Side-chain swaps in an antibody against a C-type lysozyme inhibitor domain-containing protein

The target, from an unclassified Halobacteriovorax and possibly one domain of the full protein: MKLVKLFIISLITSFAFANSTNISCQGEGYSFSVHENKAVIKTLESTYDVSVKQSGANYTGVLKAEGYLGFRFILKGKEGELKLVGPKSVTKKMKCSIIK

The starting antibody Fv: VH: QVQLVQSGAEVKKPGSSVKVSCKASGGTSDLSTTSWVRQAPGQGLEYLGWIGTVNDVTKYNEKFKGRVTITADKSTSTAYMELSSLRSEDTAVYYCAREEFDVFSDGDGMEYWGQGTMVTVSS VL: DVVMTQSPLSLPVTLGQPASISCRSSQSLLDDQGNNYLYWFQQRPGQSPRRLIYKASNRASGVPDRFSGSGSGTDFTLKISRVEAEDVGVYYCMQGFQSPYTFGQGTKLEIK

In silico complex, binder last:
């Protein structure tokens, strides 16, 4: 359903609402969790608290980490895919719990 | 398309430093890298390092052990490479190259190169 | 560092004939997603390098279809199906798998 509340700070889109979906995912030694407009990315070595933008099933943002520029997470049901974007990108498949 | 314009040729004495600029114009992405590559006369290509323009993350070729510094100024769309403690073997054409990324597609990235900057180190 | 070895280093070719350049890496350039981080560049006389092929087999925008890349792992090939006068220059392979990125020695293509 397209959302029509563009007049609210969170704005209405044809996709999922901003800050409306909470996700906790783990897989291949990494984790990705989202609460509102913030995400936590855990790698084998480090934890990153980042801002996240949501557009439909896509969660994106900037990542200040060695070798990377940004991230993309795609939610597919109870599964997802985290990509750390850079000259040599890394992709991790995950299993997710969705919390309203 | 992206154009990369580099600063002009330089003649330097051993022991000094040089700073080469690389200004990008055109359809630049927020997610990009600027890399630096040099080519000594009659020789092949040698990678120096790169900088991520949105996050200022750098990665250097360890061969240069702190002699190279790569920076970026987002407000002018310009990247810089500074090489210190110059030696005669640093005489080369220095190129910048840019790769742009898109988080929604894996993007095959269009790689753009500057025209090169000749740096001559002579006694 | 990953060593990139090209052959031949000198390649005289008759106009209209095919050309083939080999590039071998000292370790695999294939990641767990099936990408080969191998790139081909052309440097025409007096010009900056230009990317021809990315990730082993993908032709860059604006590159003629007579250029093709193939190979996986450690062995890669650049082919030109019919050499034209404008193809004169030096061709480099580069690995982007592991820092520092490294280039092959170059293959000088000349018209004989």
């Amino acid at each position: 359903m397209k959302l029509v509340k563009l007049f609210i700070i969170s704005l209405i889109t044809s996709f999922a609402f901003a800050n409306s979906t909470n996700i906790s995912c783990q897989g291949e030694g990494y984790s990705f969790s989202v609460h509102e407009n913030k995400a936590v990315i855990k790698t084998l070595e480090s934890t990153y608290d980042v801002s996240v933008k949501q557009s439909g099933a896509n969660y994106t943002g900037v990542l200040k980490a060695e070798g990377y520029l940004g991230f993309r997470f795609i939610l597919k049901g109870k599964e997802g895919e985290l990509k750390l974007v850079g000259p040599k990108s890394v992709t991790k498949k995950m299993k997710c719990s969705i919390i309203k | 398309q992206v154009q990369l314009v580099q600063s002009g040729a330089e003649v330097k004495k051993p022991g000094s430093s040089v700073k080469v600029s690389c200004k990008a114009s055109g359809g630049t992405s927020d997610l990009s890298t600027t890399s630096w590559v040099r080519q000594a006369p009659g020789q092949g290509l040698e990678y120096l390092g790169w900088i991520g323009t949105v996050n200022d993350v750098t990665k250097y070729n360890e061969k240069f052990k702190g002699r190279v510094t790569i920076t970026a100024d987002k407000s002018t769309s310009t990247a810089y490479m500074e090489l210190s403690s110059l030696r005669s073997e640093d005489t080369a054409v220095y190129y910048c190259a840019r790769e742009e990324f898109d988080v929604f597609s894996d993007g095959d990235g269009m790689e753009y190169w500057g025209q090169g900057t000749m740096v001559t180190v002579s006694s | 560092d990953v060593v990139m070895t090209q052959s031949p280093l000198s390649l005289p070719v008759t106009l209209g004939q095919p050309a083939s350049i080999s590039c071998r890496s000292s370790q695999s350039l294939l990641d767990d997603q099936g990408n080969n981080y191998l790139y081909w560049f052309q440097q025409r006389p007096g010009q900056s390098p230009r990317r021809l092929i990315y990730k082993a087999s993908n032709r860059a925008s604006g590159v003629p279809d007579r250029f093709s890349g193939s190979g996986s792992g450690t062995d890669f090939t650049l082919k030109i199906s019919r050499v034209e006068a404008e193809d004169v220059g030096v061709y480099y392979c580069m690995q982007g798998f592991q820092s520092p990125y490294t280039f092959g020695q170059g293959t000088k293509l000349e018209i004989k």

The site runs mainly along target Thr60 to Arg72 and Lys83 to Thr91, taking in strands and the loops between them. It offers hydrophobic side chains such as Val62, Leu69, Val85 and Pro87, with charged ones nearby. Antibody residues carry HC or LC for the heavy or light chain and are numbered sequentially along each; residues without a chain label belong to the target. Every structure and binding effect here is computed, and nothing has been measured. Each mutant is made from, and compared with, the best design so far, the incumbent.

What happens with HC N55L, in CDR-H2?

Result: Predicted binding is greatly reduced. HC Asn55 hydrogen-bonds to the backbone of Leu63 and Tyr68 and rests against Lys64. With leucine, no reliable bound arrangement emerges. Leucine is similar in size but lacks the amide, so the missing hydrogen bonds are a likely cause.

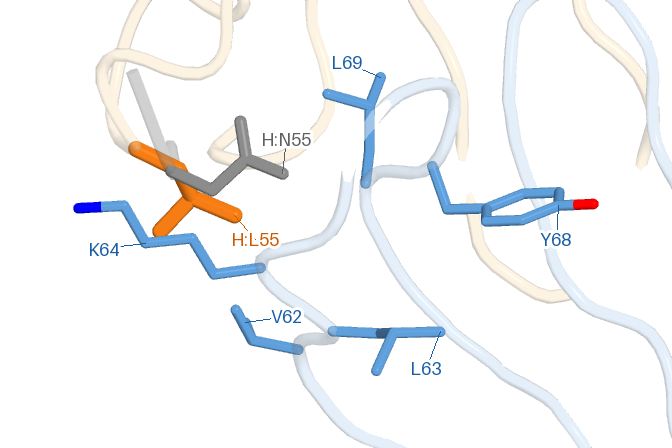
HC N55L, with the old side chain in gray, the new one in orange, and target Val62, Leu63, Lys64, Tyr68 and Leu69 in blue. Throughout, dashed lines are the polar contacts of just the one model drawn; some don't hold up in repeat predictions, and the text doesn't count them.

How does LC Q33E, an amide turned acid in CDR-L1, fare?

Result: The modelled interface improves, and this mutant becomes the incumbent. LC Gln33 simply lies against Thr91, whereas glutamate also hydrogen-bonds to its backbone. A carboxylate is a strong acceptor, which probably suits the backbone of this strand.

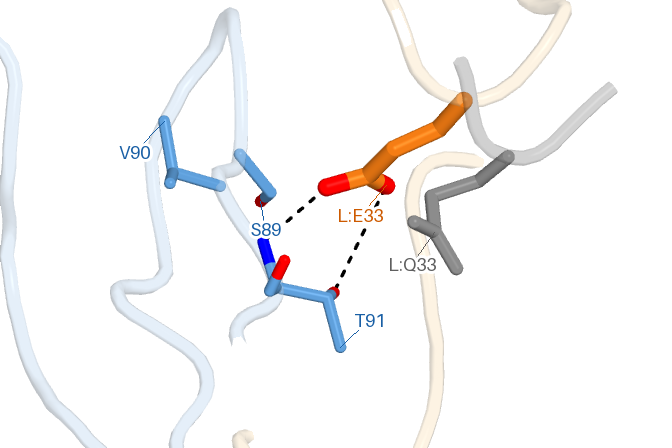
LC Q33E beside target Ser89, Val90 and Thr91.

What if HC V54I in CDR-H2 comes together with HC V103M in CDR-H3?

Result: Predicted binding is essentially unchanged, and the incumbent stays. HC Ile54 meets Val62 as valine does. HC Met103 keeps Thr60 but gives up Val85, while HC Phe104 loses its contact with Thr60 and its backbone hydrogen bond to Arg72. The contacts do not show why these losses cost so little.

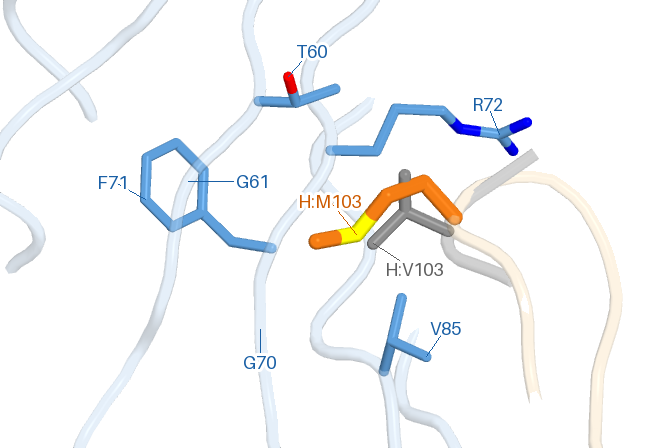
HC V103M among target Thr60, Phe71, Arg72 and Val85.

What comes of changing two CDR-L1 tyrosines, with LC Y37L and LC Y39F?

Result: The pair is predicted to be harmful and is dropped. LC Leu37 still reaches Lys88, but LC Phe39 loses the tyrosine's faint contact with Pro87. The heavy chain also loses packing against Val62, Glu66 and Val85, suggesting a shift in how the antibody sits. Either swap could be responsible.

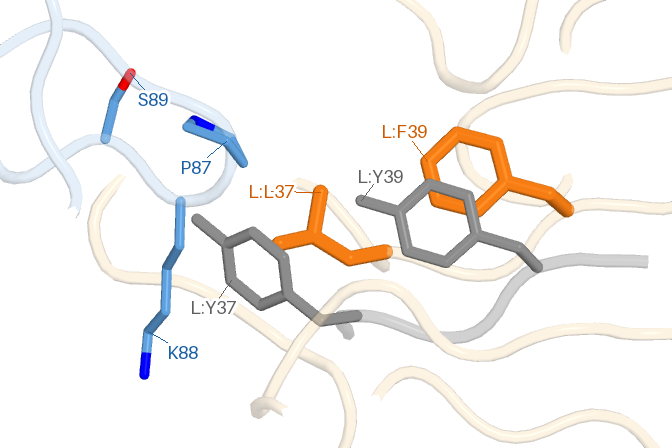
LC Y37L and LC Y39F near target Pro87, Lys88 and Ser89.

What does HC D102W, a large aromatic in place of a small acid in CDR-H3, do?

Result: This mutant is expected to be a weaker binder and is set aside. Neither side chain holds a steady contact with the target, but HC Val103 lets go of Val85, and HC Phe104 of Thr60. The effect is plausibly indirect, through the shape of the loop.

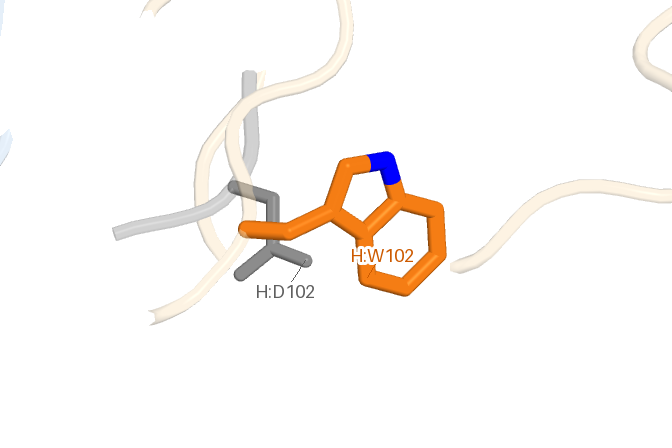
HC D102W, with no target residue close enough to draw.

And HC V54I by itself?

Result: The swap is predicted to be harmless, with no gain, so valine stays. Both residues sit against Val62, and this hydrophobic contact seems to accept an extra carbon without profiting from it.

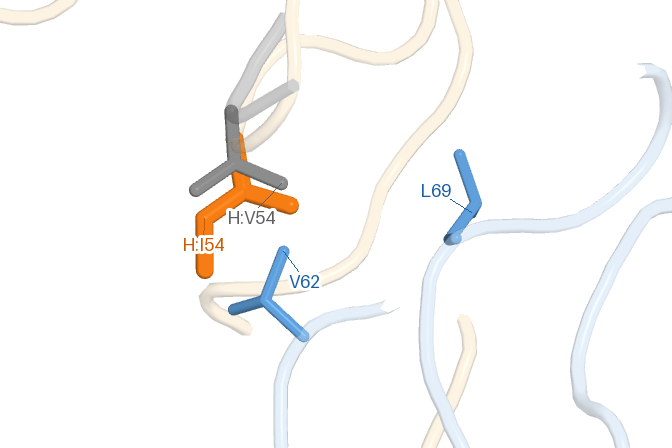
HC V54I beside target Val62 and Leu69.

How about HC K59N in CDR-H2, paired with HC V103M?

Result: Predicted binding is improved, and both swaps join LC Q33E in the incumbent. HC Lys59 forms a salt bridge with Glu66, while asparagine has no lasting partner. HC Met103 keeps Thr60, leaves Val85 and makes a backbone hydrogen bond to Arg72, as HC Phe104 loses its own along with its Thr60 contact. HC Asp106 gains a hydrogen bond to Ser89. Releasing the salt bridge may let the antibody settle differently, but neither swap is tested alone.

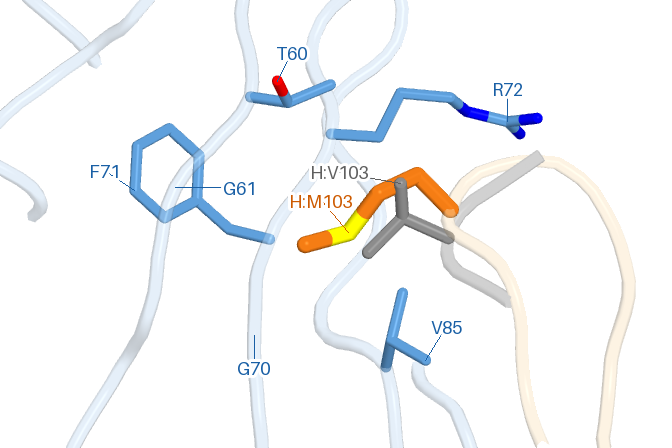
HC V103M with target Thr60, Gly61, Arg72 and Val85.

What does HC D102W do on this incumbent?

Result: The modelled interface improves greatly, and the swap is kept. HC Asp102 only grazes Val85, and tryptophan again finds no steady partner. Elsewhere, HC Leu31 gains Gly70 and Val85, and HC Phe104 takes over Thr60 from HC Met103. Tryptophan probably acts by repositioning the surrounding loops. The same swap is predicted to be harmful without HC K59N and HC V103M, so its value depends on the background.

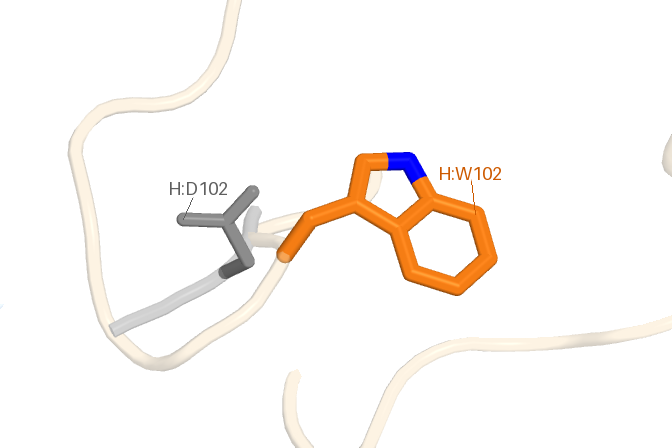
HC D102W, shown without target residues because none lies near enough.

Where do HC F101V in CDR-H3 and LC Y37M in CDR-L1 lead?

Result: Predicted binding is sharply reduced, and the incumbent stands. HC Phe101 spans Leu69, Val85, Gly86 and Pro87, of which valine reaches only Leu69. LC Met37 retains Lys88. Other contacts come and go, with LC Phe97 gaining a backbone hydrogen bond to Lys88 and HC Asp106 losing its bond to Ser89. Uncovering the hydrophobic patch is a plausible cost, though the light-chain swap may contribute.

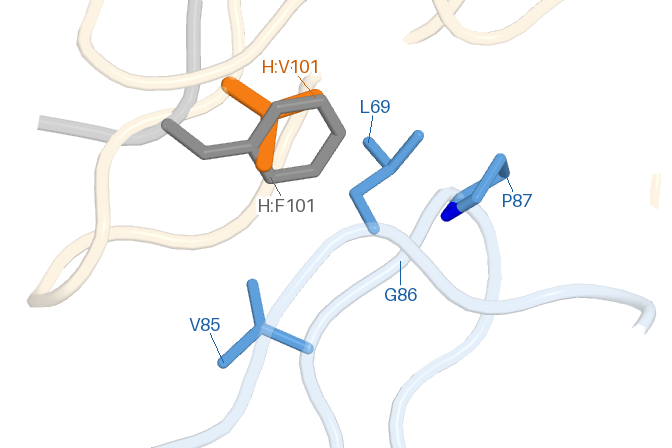
HC F101V facing target Leu69, Val85, Gly86 and Pro87.

What follows from HC L31N in CDR-H1 together with HC N55W?

Result: The modelled interface deteriorates severely, and neither swap is kept. In the incumbent, HC Leu31 covers Leu69, Gly70 and Val85, and HC Asn55 bonds to the backbone of Leu63 and Tyr68. The mutant cannot be placed on the target with confidence. It puts a polar group at a hydrophobic contact and a bulky ring at a polar one, and either mismatch might suffice.

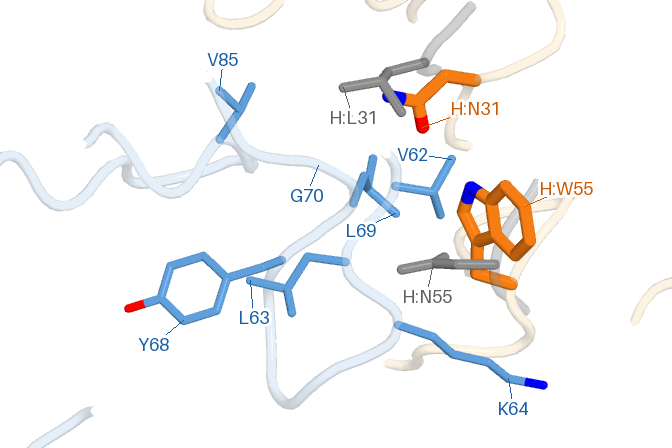
HC N55W and HC L31N with target Leu63, Tyr68, Leu69, Gly70 and Val85.

What about one more carbon in CDR-H2, with HC V57L?

Result: The mutant is expected to be a much weaker binder, so valine remains. HC Val57 nestles against Lys64 and Ala65, whereas leucine meets Glu66 and Gly67. HC Trp50 loses Gly67, and HC Phe104 loses Gly61. The longer side chain appears to disturb the fit against this target loop.

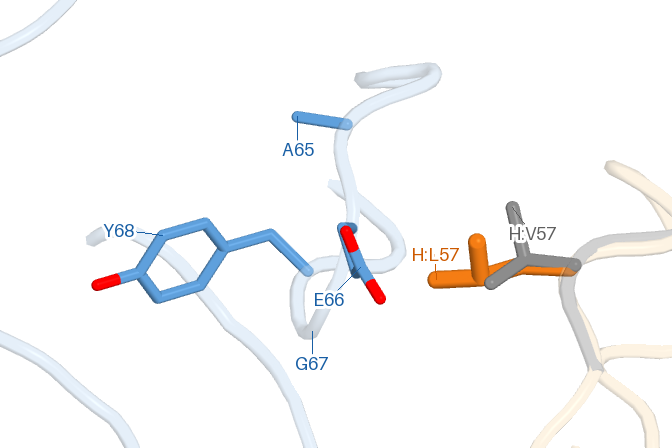
HC V57L near target Ala65, Glu66, Gly67 and Tyr68, with the old binder laid onto the new pose.

How do HC M103Y and LC E33I fare together?

Result: Predicted binding is reduced, and both are discarded. HC Tyr103 keeps the backbone hydrogen bond to Arg72 and adds packing against Thr60, Gly61, Phe71 and Arg72. LC Ile33, however, loses glutamate's whole hold on Thr91, hydrogen bonds included. HC Leu31 also leaves Gly70, and HC Val54 leaves Val62. The added packing apparently does not repay these losses.

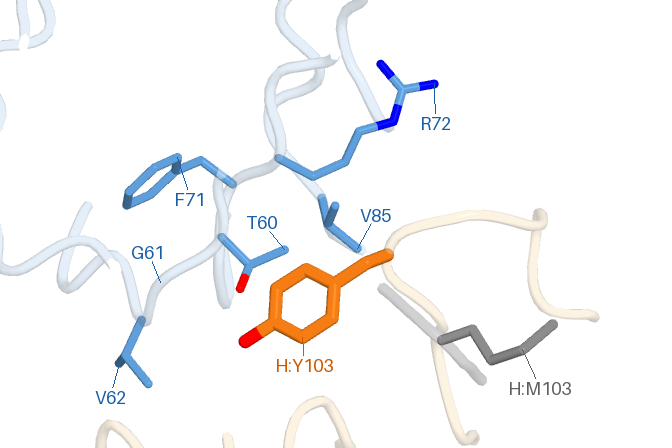
HC M103Y near target Thr60, Gly61, Phe71 and Arg72, with the old binder laid onto the new pose.

What if HC M103Y is paired with its neighbour HC F104Y?

Result: The modelled interface deteriorates, leaving the incumbent in place. HC Tyr103 touches Thr60, Gly61 and Phe71 but lacks the backbone bond to Arg72. HC Tyr104 stays against Arg72 while trading Thr60 and Gly61 for Asn58. The contacts with Gly70 and Val62 vanish again, hinting that a ring at HC position 103 displaces other loops, although no mutant isolates it.

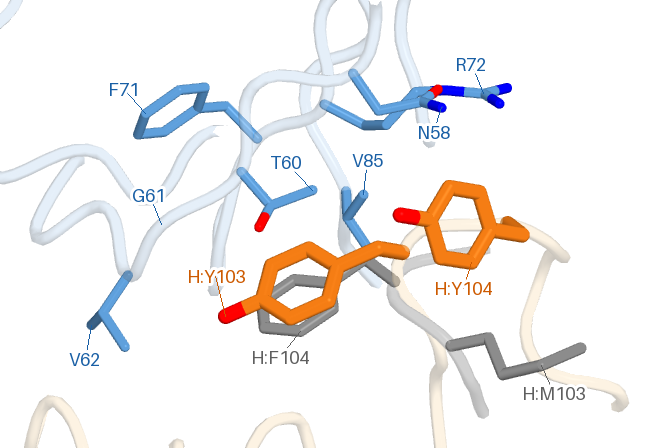
HC F104Y and HC M103Y near target Asn58, Thr60, Gly61, Phe71 and Arg72, with the old binder laid onto the new pose.

What is the effect of HC G52Y in CDR-H2 with HC F101L?

Result: The pair is predicted to be very harmful and is not carried forward. No convincing complex is found. HC Gly52 lies just within reach of Leu69, where a tyrosine may have no room, and leucine may cover less of the patch beneath HC Phe101. The two effects cannot be separated.

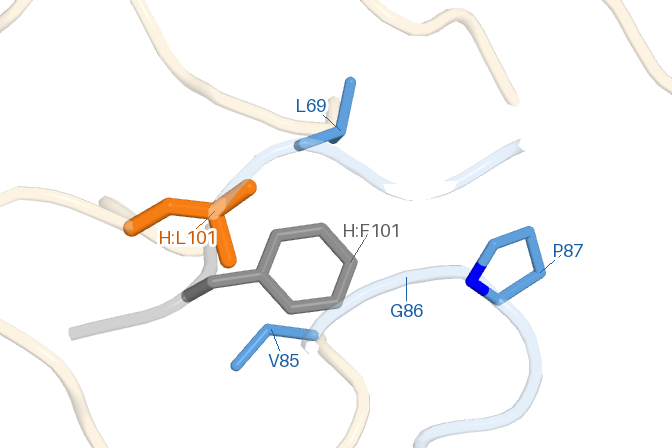
HC F101L with target Leu69, Val85, Gly86 and Pro87.

What happens when LC E33Q restores the starting glutamine?

Result: Predicted binding is greatly reduced, so glutamate stays. Glutamine still touches Thr91 but makes none of glutamate's hydrogen bonds to it. Farther off, HC Leu31 loses Gly70 and Val85, and HC Met103 its bond to Arg72. This single swap suggests that the carboxylate steadies the whole pose.

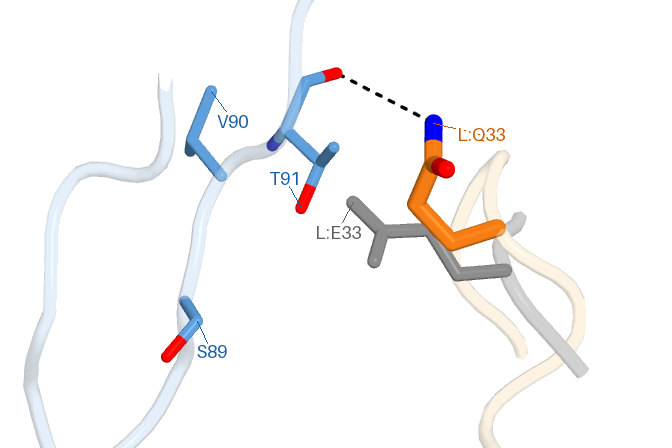
LC E33Q beside target Ser89, Val90 and Thr91.

How does HC W50F, one aromatic for another in CDR-H2, turn out?

Result: A far weaker binder is expected, and tryptophan is retained. HC Trp50 bridges Gly67 and Pro87, on separate target loops, while the mutant's placement is uncertain. The smaller ring may be unable to span that gap.

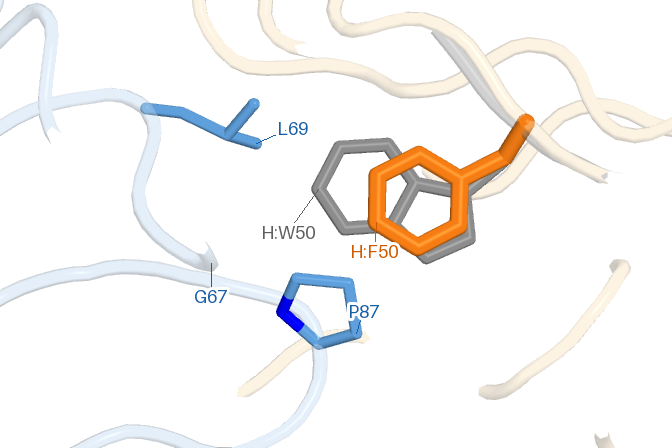
HC W50F with target Gly67, Leu69 and Pro87, the mutant laid onto the earlier design's pose.

The best design overall carries LC Q33E, HC K59N, HC D102W and HC V103M. Its interface is modelled with confidence, and it is expected to be a much stronger binder than the start.

Its sequence: VH: QVQLVQSGAEVKKPGSSVKVSCKASGGTSDLSTTSWVRQAPGQGLEYLGWIGTVNDVTNYNEKFKGRVTITADKSTSTAYMELSSLRSEDTAVYYCAREEFWMFSDGDGMEYWGQGTMVTVSS VL: DVVMTQSPLSLPVTLGQPASISCRSSQSLLDDEGNNYLYWFQQRPGQSPRRLIYKASNRASGVPDRFSGSGSGTDFTLKISRVEAEDVGVYYCMQGFQSPYTFGQGTKLEIK

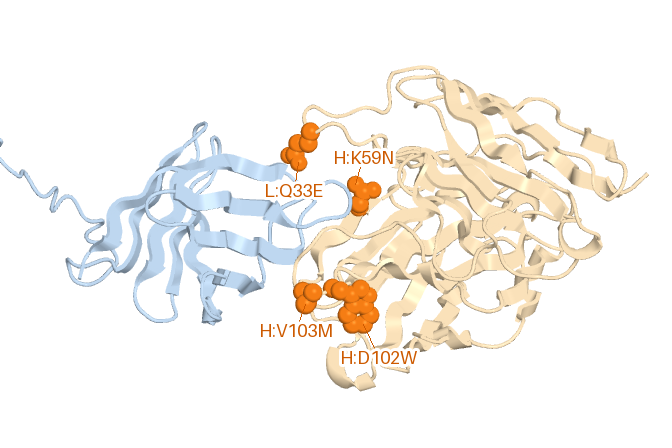
The final complex, with the target in pale blue, the antibody in pale orange and the side chains that differ from the start as orange spheres.

What, then, does this target want? The predictions favor broad hydrophobic cover of Leu69, Val85 and Pro87, supplied by leucine at HC 31, tryptophan at HC 50 and phenylalanine at HC 101. Around that core they favor polar groups that reach the target's backbone, asparagine at HC 55 and glutamate at LC 33, along with a compact valine at HC 57. The best model also keeps HC Asp106 paired with Lys83, HC Phe104 against Thr60, Gly61 and Arg72, and LC Tyr37 and LC Phe97 against Lys88. Tryptophan at HC 102 is favored only in the design that already has HC Asn59 and HC Met103, while HC 54 accepts valine or isoleucine.

The predictions argue against hydrophobic replacements for the hydrogen-bonding residues, a smaller ring at HC 50 and leucine at HC 57. On the evidence of paired swaps alone, they also disfavor shrinking HC Phe101, replacing LC Tyr37, and putting tyrosine at HC 52 or HC 103.